Target, sporulation protein YqfC from Lactonifactor (possibly one domain of it): MKHKKPKKLAGDIVNTLQIPRDLAYRDVVVTIVGSSELYIENYKSILEYEDWGILVQTKKGKIRVEGRNLKIEYYTSEEMKIQGCILHVYHE

Starting binder, a nanobody: QVQLVESGGGLVQAGGSLRLSCAVSGRSIRFIVMGWFRQAPGKEREFVAGIDLITGSTYVADSAKGRFTISRDNAKNSVYLQMDSLKPEDTALYYCAADLKPVDEIEEDEDFYAYWGQGTQVTVSS

Predicted starting complex, target first:
Amino acid sequence: MKHKKPKKLAGDIVNTLQIPRDLAYRDVVVTIVGSSELYIENYKSILEYEDWGILVQTKKGKIRVEGRNLKIEYYTSEEMKIQGCILHVYHE
Amino acid sequence: QVQLVESGGGLVQAGGSLRLSCAVSGRSIRFIVMGWFRQAPGKEREFVAGIDLITGSTYVADSAKGRFTISRDNAKNSVYLQMDSLKPEDTALYYCAADLKPVDEIEEDEDFYAYWGQGTQVTVSS
């Protein structure tokens, strides 16, 4: 049985450096590059994953990505890349 | 409605092989992780093997390492468990499980998985 590591103490970093507040408070960050690439940082879980739509749970709500031929190209614990035809991105 | 449907179970002699399949039917939902669990009579359900459908990473439990191989066919939305060198202690009901949650490592805890098949029986005779 695996055990997840304890969370790092991000508060000390905020007090000593001028870092983006979205990283310090773990707000979701969505970056759109062109019309075909979308990155989501600081997500919690994926609620729906279909070629026309991806729904992601965040700390303060949900982000819906709508489009065509959507797929998750890669993900890590903090970030995912969605590729496809990006049509709409909104809070749900 | 999404269903996980296992197939390929049966009766086999020790030393033999079986290939289990798990297919996703119904909606066009895409899973991120899929795995196999098994439950022998009188025992708790235990993790056997898992695969991340995006990265292709796999993990096989120690009891099956070197004998079982998990693989995927994303075009068919299916996962396979190739079981070689079967032993009587491999006798169990084998369940396919899946989830949408991304992972750092393949998760062995059955509570991680929200979607389950009904199981396929594997019986290995002496």
């Amino acid at each position: 049985m695996k055990h997840k590591k304890p969370k790092k103490l991000a508060g000390d970093i905020v007090n000593t450096l001028q870092i983006p507040r979205d990283l310090a408070y773990r707000d979701v960050v969505v970056t759109i590059v062109g019309s075909s690439e979308l990155y989501i940082e600081n997500y919690k879980s994926i609620l729906e994953y279909e070629d026309w739509g991806i729904l992601v749970q965040t700390k303060k709500g949900k982000i819906r990505v709508e489009g065509r031929n959507l797929k998750i190209e890669y993900y890590t614990s903090e970030e995912m890349k969605i590729q496809g035809c990006i049509l709409h991105v909104y809070h749900e | 409605q999404v269903q996980l449907v296992e197939s390929g179970g049966g009766l086999v002699q020790a030393g033999g092989s079986l290939r289990l399949s798990c297919a996703v039917s119904g909606r066009s939902i895409r899973f991120i992780v899929m795995g196999w669990f098994r439950q022998a009579p009188g025992k708790e359900r235990e993790f056997v093997a898992g695969i991340d459908l995006i990265t292709g990473s796999t993990y096989v439990a120690d009891s099956a390492k070197g004998r079982f191989t998990i693989s995927r066919d994303n075009a068919k939305n299916s996962v396979y468990l190739q079981m070689d060198s079967l032993k009587p202690e491999d006798t169990a009901l084998y369940y396919c499980a899946a989830d949408l949650k991304p992972v750092d490592e393949i998760e062995e805890d059955e509570d991680f998985y929200a979607y389950w098949g009904q199981g396929t029986q594997v019986t290995v005779s002496s």

The site lies along two stretches of target strand, Ile46 to Glu50 and Ile72 to Tyr75, with Tyr43 and Asp51 in neighbouring loops. It offers aromatic and aliphatic surface beside an acidic edge. Residues are numbered sequentially along each chain, and CDR1, CDR2 and CDR3 are the nanobody's binding loops.

All structures and effects here come from computer prediction, and none has been confirmed by experiment. Each variant carries replacements in the binder and is compared with the running best, which it succeeds only if it ranks higher.

## Positions 28 and 52

The first variant changes serine 28 to asparagine and aspartate 52 to leucine. Binder Ser28 rests against target Trp52, while binder Asp52 packs against target Tyr75 and hydrogen-bonds to it. What follows from altering both?

Prediction: The pair is predicted to strengthen binding greatly, and both replacements are kept. Asn28 only grazes target Tyr49 and Glu50, and Leu52 has no stable contact. The pose shifts, however. Binder Arg27 gains a salt bridge to target Glu48 and packing on Glu50, while binder Arg30 trades its packing on target Asp51 and a hydrogen bond to the Leu70 backbone for a salt bridge to Asp51. Better charge pairing may explain the gain, though neither replacement can be credited alone.

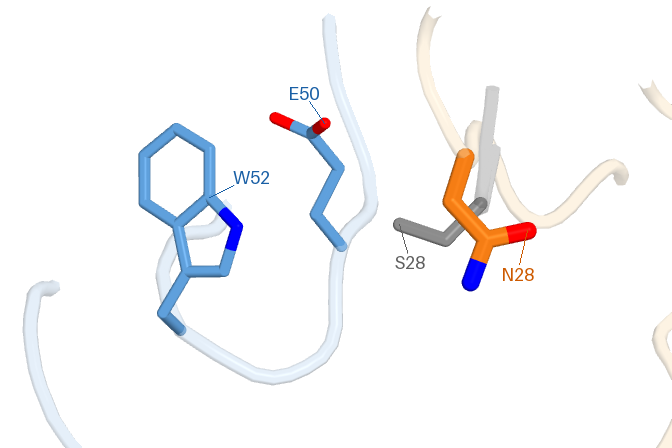
Serine 28 to asparagine near target Glu50 and Trp52, with the old side chain gray, the new one orange and target residues blue. Throughout, dashed lines are the polar contacts of just the one model drawn; only those that persist from model to model count as bonds in the text.

## Positions 32 and 54

Next come isoleucine 32 to glutamate and isoleucine 54 to histidine. Ile32 lies against target Ile46, Tyr49 and Tyr75, and Ile54 against target Ile72 and Tyr75. How do polar side chains fare here?

Prediction: Predicted binding is much weaker, and the nanobody cannot be placed reliably. Burying polar groups against this hydrophobic surface probably costs them water contacts that the target cannot replace.

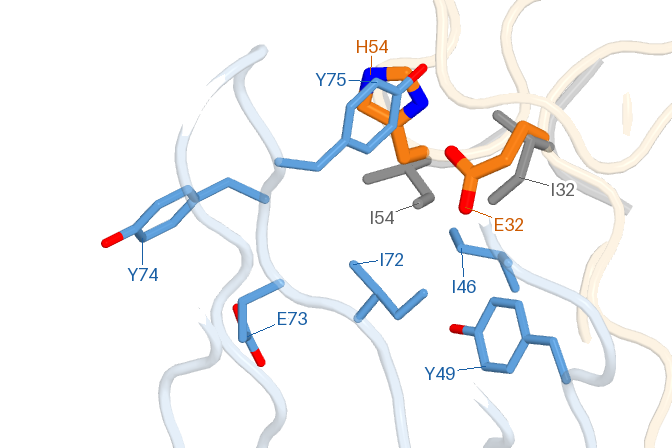
Isoleucine 32 to glutamate and isoleucine 54 to histidine, overlaid on the earlier pose near target Ile46, Tyr49, Ile72 and Tyr75.

## Position 102

This variant changes proline 102 to histidine in CDR3, where the proline sits against target Ile46 and Tyr75. Does a different ring suit the spot?

Prediction: The replacement is predicted to be highly deleterious, leaving no trustworthy pose. Histidine may be too large for the space, or may alter the shape of the loop.

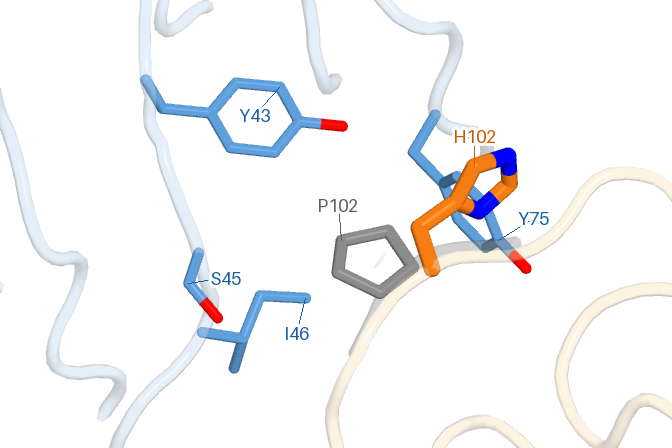
Proline 102 to histidine, overlaid on the earlier pose near target Tyr43, Ile46 and Tyr75.

## Position 100

The replacement is leucine 100 to alanine, at a CDR3 residue that touches target Ile46 and Leu47. What does a shorter side chain do?

Prediction: The predicted effect is strongly negative, and the binding arrangement becomes uncertain. A lone methyl group probably cannot cover the hydrophobic surface that leucine reaches.

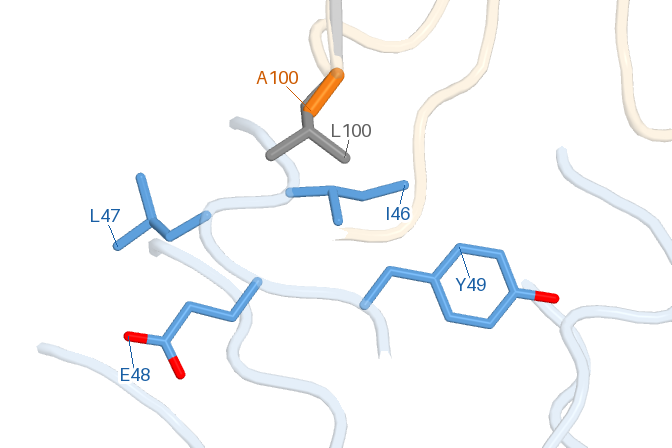
Leucine 100 to alanine, overlaid on the earlier pose near target Ile46 and Leu47.

## Position 54

Changing isoleucine 54 to valine removes one carbon from the CDR2 side chain facing target Ile72 and Tyr75. Does that carbon matter?

Prediction: The variant is superior by the score and becomes the running best. Val54 touches the same two residues, so the contacts do not explain the gain. The smaller branched group may simply fit more comfortably.

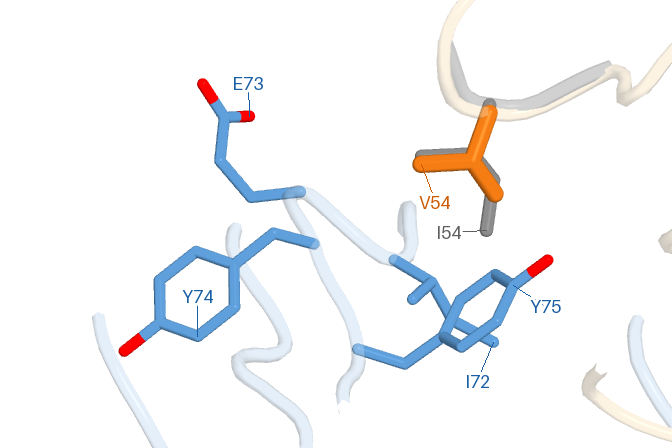
Isoleucine 54 to valine near target Ile72 and Tyr75, with the old binder overlaid on the new pose.

## Positions 30, 32 and 100

Here the replacements are arginine 30 to lysine, isoleucine 32 to methionine and leucine 100 to tyrosine. Arg30 packs on target Tyr49, shares a backbone hydrogen bond with it and pairs with Asp51. The other two flank target Ile46. Is broadly similar chemistry enough?

Prediction: The set is predicted to weaken binding sharply, with no dependable pose. Side-chain shape may matter as well as charge and hydrophobicity, but the three effects cannot be separated.

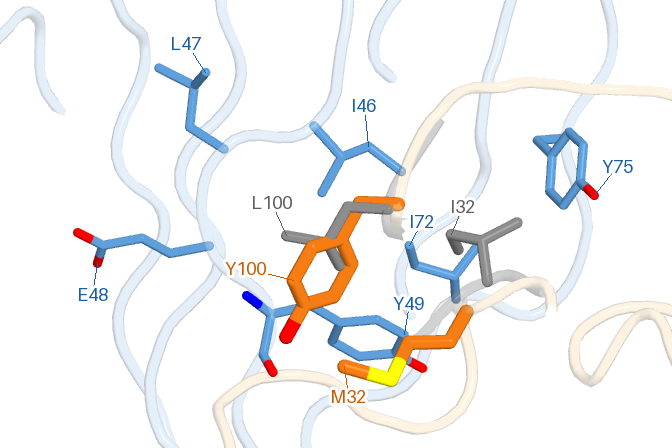
Leucine 100 to tyrosine and isoleucine 32 to methionine, overlaid on the earlier pose near target Ile46, Leu47, Tyr49 and Tyr75.

## Positions 27, 30 and 102

This variant combines arginine 27 to asparagine, arginine 30 to histidine and proline 102 to methionine. The arginines form salt bridges with target Glu48, Glu50 and Asp51, and Pro102 now meets target Tyr43 as well as Ile46 and Tyr75. How does the interface respond?

Prediction: By the score it is far inferior, and its placement is unresolved. Losing two positive charges opposite the acidic edge is a plausible cause, although methionine may contribute.

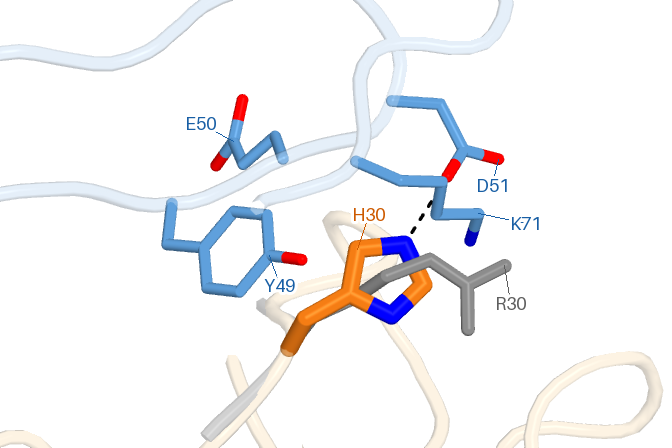
Arginine 30 to histidine near target Tyr49, Glu50 and Asp51.

## Positions 28, 59 and 106

The replacements are asparagine 28 to histidine, tyrosine 59 to glutamine and isoleucine 106 to aspartate. Asn28 brushes target Tyr49, Glu50 and Asp51, and the other two have no lasting target contact. What happens when such peripheral residues change?

Prediction: Predicted binding is far weaker, and no convincing pose emerges. The contacts offer little explanation, though these residues might support the binder's own loops.

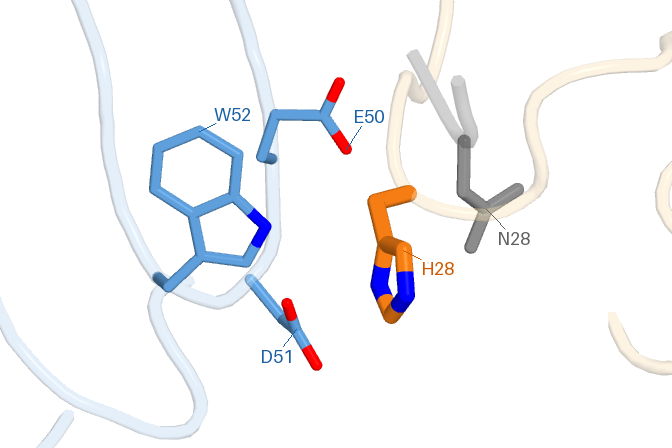
Asparagine 28 to histidine near target Glu50, Asp51 and Trp52.

## Position 102 again

Now the change is proline 102 to tyrosine, at the residue nestled against target Tyr43, Ile46 and Tyr75. What does another aromatic ring bring?

Prediction: Tyrosine is predicted to be very deleterious, and the complex has no reliable geometry. Together with the histidine result, this suggests too little room for a large ring, or a need for a loop shape that proline favors.

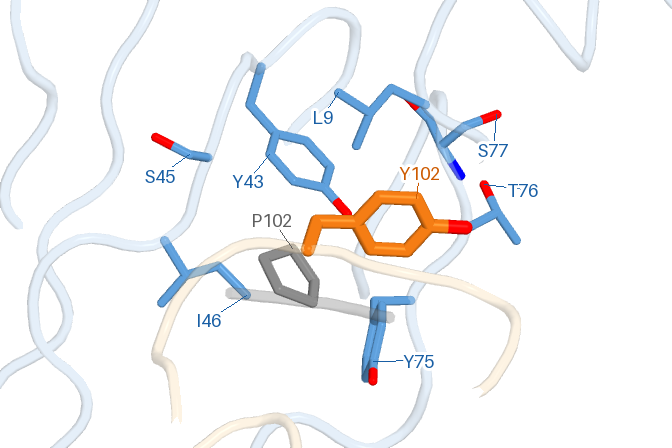
Proline 102 to tyrosine near target Tyr43, Ile46 and Tyr75.

## Positions 103 and 104

This variant changes valine 103 to histidine and aspartate 104 to tryptophan. Val103 makes a backbone hydrogen bond to target Tyr75, while Asp104 has no regular partner on the target. How does CDR3 take the added bulk?

Prediction: The predicted effect is large and negative, with the pose left in doubt. Histidine has the same backbone groups as valine, so crowding or a reshaped loop is a plausible cause.

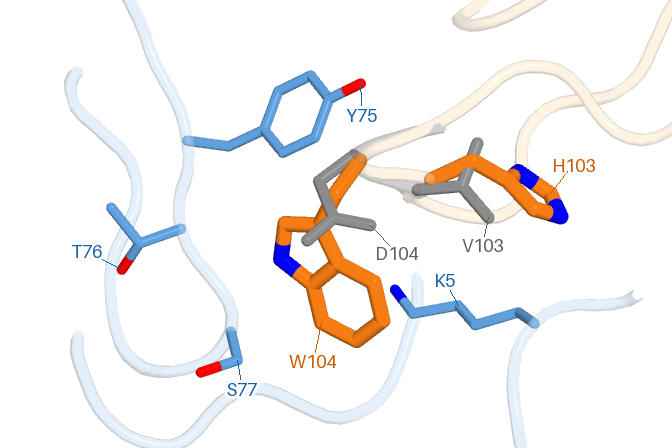
Aspartate 104 to tryptophan and valine 103 to histidine, overlaid on the earlier pose near target Tyr75, Thr76 and Ser77.

## Positions 30 and 54

Next are arginine 30 to asparagine and valine 54 to isoleucine. Arg30 engages target Tyr49 and Asp51, and Val54 touches target Ile72 and Tyr75. Can a neutral amide and the original isoleucine do the same work?

Prediction: They are predicted to weaken binding greatly. Asn30 keeps the Tyr49 contacts but offers Asp51 a hydrogen bond in place of a salt bridge. Ile54 has the same partners as valine, yet undoes an earlier gain, so the lost charge may be only part of the reason.

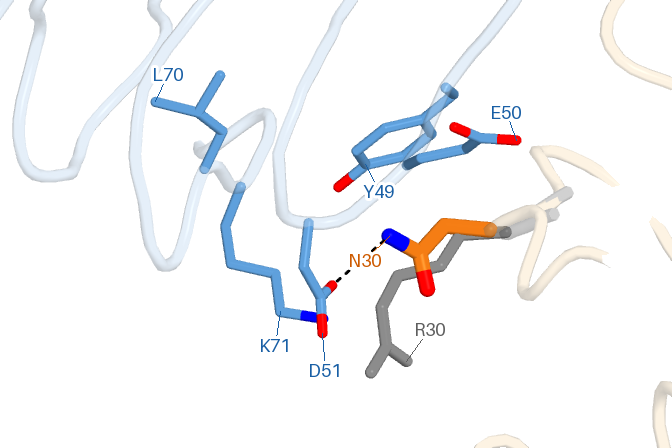
Arginine 30 to asparagine near target Tyr49, Glu50 and Asp51.

## Positions 28, 29 and 102

This variant combines asparagine 28 to arginine, isoleucine 29 to leucine and proline 102 to threonine. Asn28 and Ile29 only skim the target around Tyr49 and Glu50, whereas Pro102 packs on target Tyr43, Ile46 and Tyr75. Where does this combination land?

Prediction: Predicted binding is stronger, and all three replacements enter the running best. Arg28 remains peripheral, Leu29 packs against target Glu48 and Tyr49, and Thr102 retains proline's partners while adding a hydrogen bond to target Tyr43. Either new interaction could help, as could extra positive charge near the acidic edge.

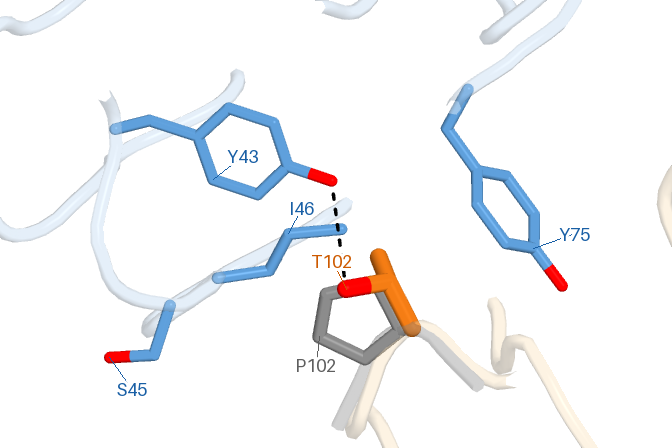
Proline 102 to threonine near target Tyr43, Ile46 and Tyr75.

## Positions 28 and 102

The replacements are arginine 28 to leucine and threonine 102 to valine. Arg28 lightly touches target Tyr49, Glu50 and Asp51, and Thr102 hydrogen-bonds to target Tyr43. What do nonpolar side chains do here?

Prediction: This variant is far inferior by the score and has no credible pose. Valine matches threonine's size but lacks its hydroxyl. Since proline manages without one, leucine at 28 or a change in loop shape may also matter.

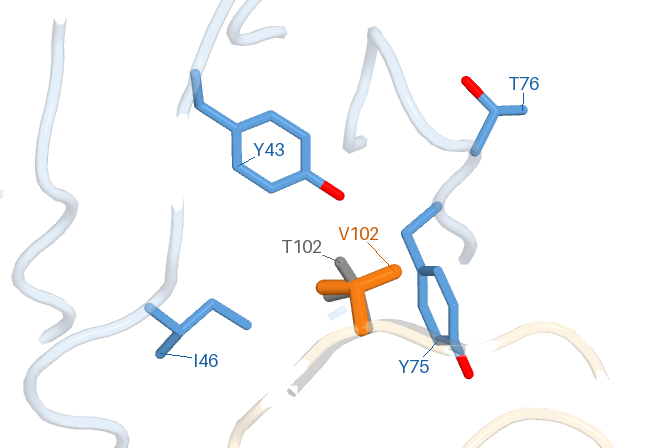
Threonine 102 to valine, overlaid on the earlier pose near target Tyr43, Ile46 and Tyr75.

## Positions 28, 30 and 100

Here the changes are arginine 28 to threonine, arginine 30 to asparagine and leucine 100 to threonine. Arg28 skirts the acidic edge, Arg30 pairs with target Asp51, and Leu100 rests on target Ile46. How do smaller polar residues compare?

Prediction: The combination is predicted to be severely deleterious, with no settled placement. Removing two positive charges and a hydrophobic contact probably undermines both parts of the interface.

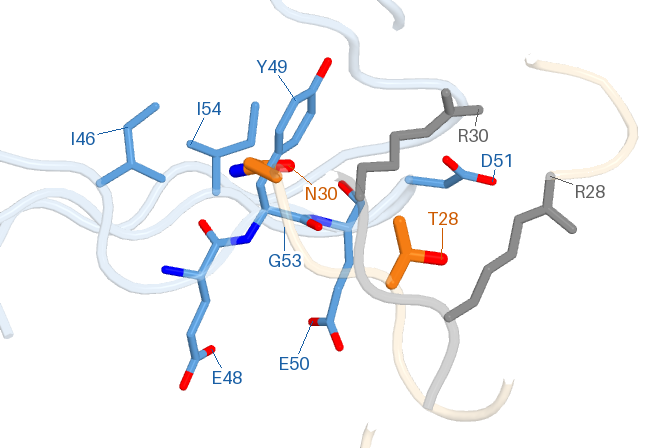
Arginine 30 to asparagine and arginine 28 to threonine, overlaid on the earlier pose near target Tyr49, Glu50 and Asp51.

## Positions 29, 30 and 57

This variant changes leucine 29 to valine, arginine 30 to asparagine and serine 57 to threonine. Leu29 lies against target Glu48 and Tyr49, Arg30 engages target Tyr49 and Asp51, and Ser57 has no consistent contact. What is the net effect?

Prediction: Predicted binding is weaker. Val29 only grazes Tyr49 and Glu50, Asn30 again exchanges the Asp51 salt bridge for a hydrogen bond, and Thr57 finds no stable partner. Reduced packing and lost charge may both contribute.

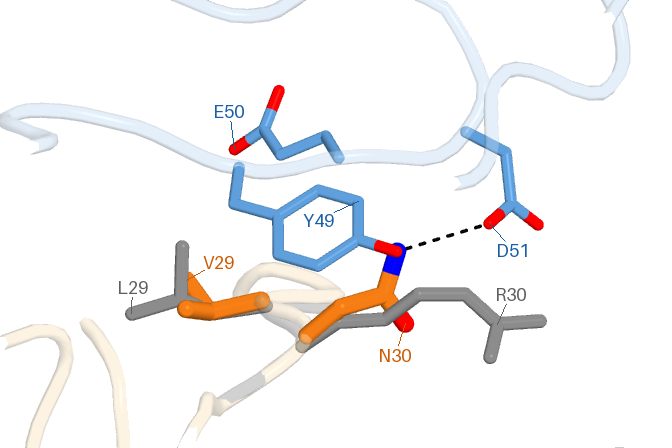
Arginine 30 to asparagine and leucine 29 to valine near target Tyr49, Glu50 and Asp51, with the old binder overlaid on the new pose.

## Positions 28, 29 and 30

The replacements are arginine 28 to tyrosine, leucine 29 to tryptophan and arginine 30 to tryptophan. These CDR1 neighbours run along the target from Glu48 to Asp51. Does aromatic surface suit this stretch?

Prediction: The predicted effect is heavily negative, and the nanobody's position is unclear. The rings may crowd the strand, and none can form a salt bridge with Asp51.

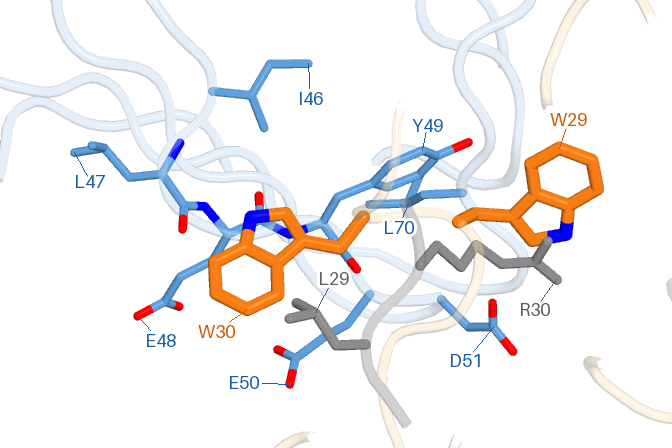
Arginine 30 to tryptophan and leucine 29 to tryptophan, overlaid on the earlier pose near target Glu48, Tyr49 and Asp51.

## Positions 102 and 103

This variant changes threonine 102 to leucine and valine 103 to proline. Thr102 hydrogen-bonds to target Tyr43 and packs on Ile46 and Tyr75, while the Val103 backbone bonds to target Tyr75. How does the loop fare?

Prediction: The pair is predicted to weaken binding substantially, yielding no reliable pose. Leucine has no hydroxyl, and proline constrains the backbone and lacks an amide hydrogen, so both hydrogen bonds may be at risk.

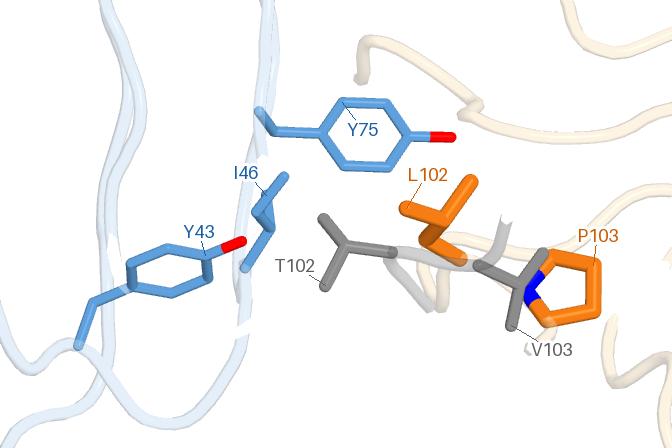
Threonine 102 to leucine and valine 103 to proline, overlaid on the earlier pose near target Tyr43, Ile46 and Tyr75.

## The overall best

The best design carries Arg28, Leu29, Leu52, Val54 and Thr102. It has a confidently modelled interface and is far superior to the start by the score.

Final sequence: QVQLVESGGGLVQAGGSLRLSCAVSGRRLRFIVMGWFRQAPGKEREFVAGILLVTGSTYVADSAKGRFTISRDNAKNSVYLQMDSLKPEDTALYYCAADLKTVDEIEEDEDFYAYWGQGTQVTVSS

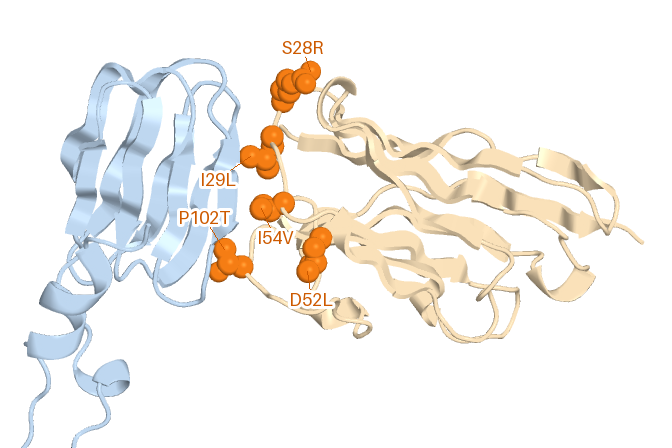
The final complex, with the target pale blue, the binder pale orange and side chains that differ from the start as orange spheres.

## What the predictions favor

Along the target's acidic edge, the predictions favor binder Arg27 facing Glu48 and Glu50, and Arg30 pairing with Asp51 while its backbone bonds to Tyr49. Binder Leu29 adds packing on target Glu48 and Tyr49. Every variant lacking Arg30 ranks lower, though all contain other replacements.

Across target Ile46, Tyr49, Ile72 and Tyr75, they favor closely fitting aliphatic side chains: binder Ile32, Val54 and Leu100. Single replacements support valine over isoleucine at 54 and leucine over alanine at 100. Binder position 102 appears to need a compact residue, with threonine able to hydrogen-bond to target Tyr43, and Val103 supplies a backbone bond to target Tyr75.

The predictions argue against large rings at 102, alanine at 100 and, on evidence from combined replacements, polar groups at 32 and 54, loss of the CDR1 arginines, and bulky or backbone-restricting residues at 103.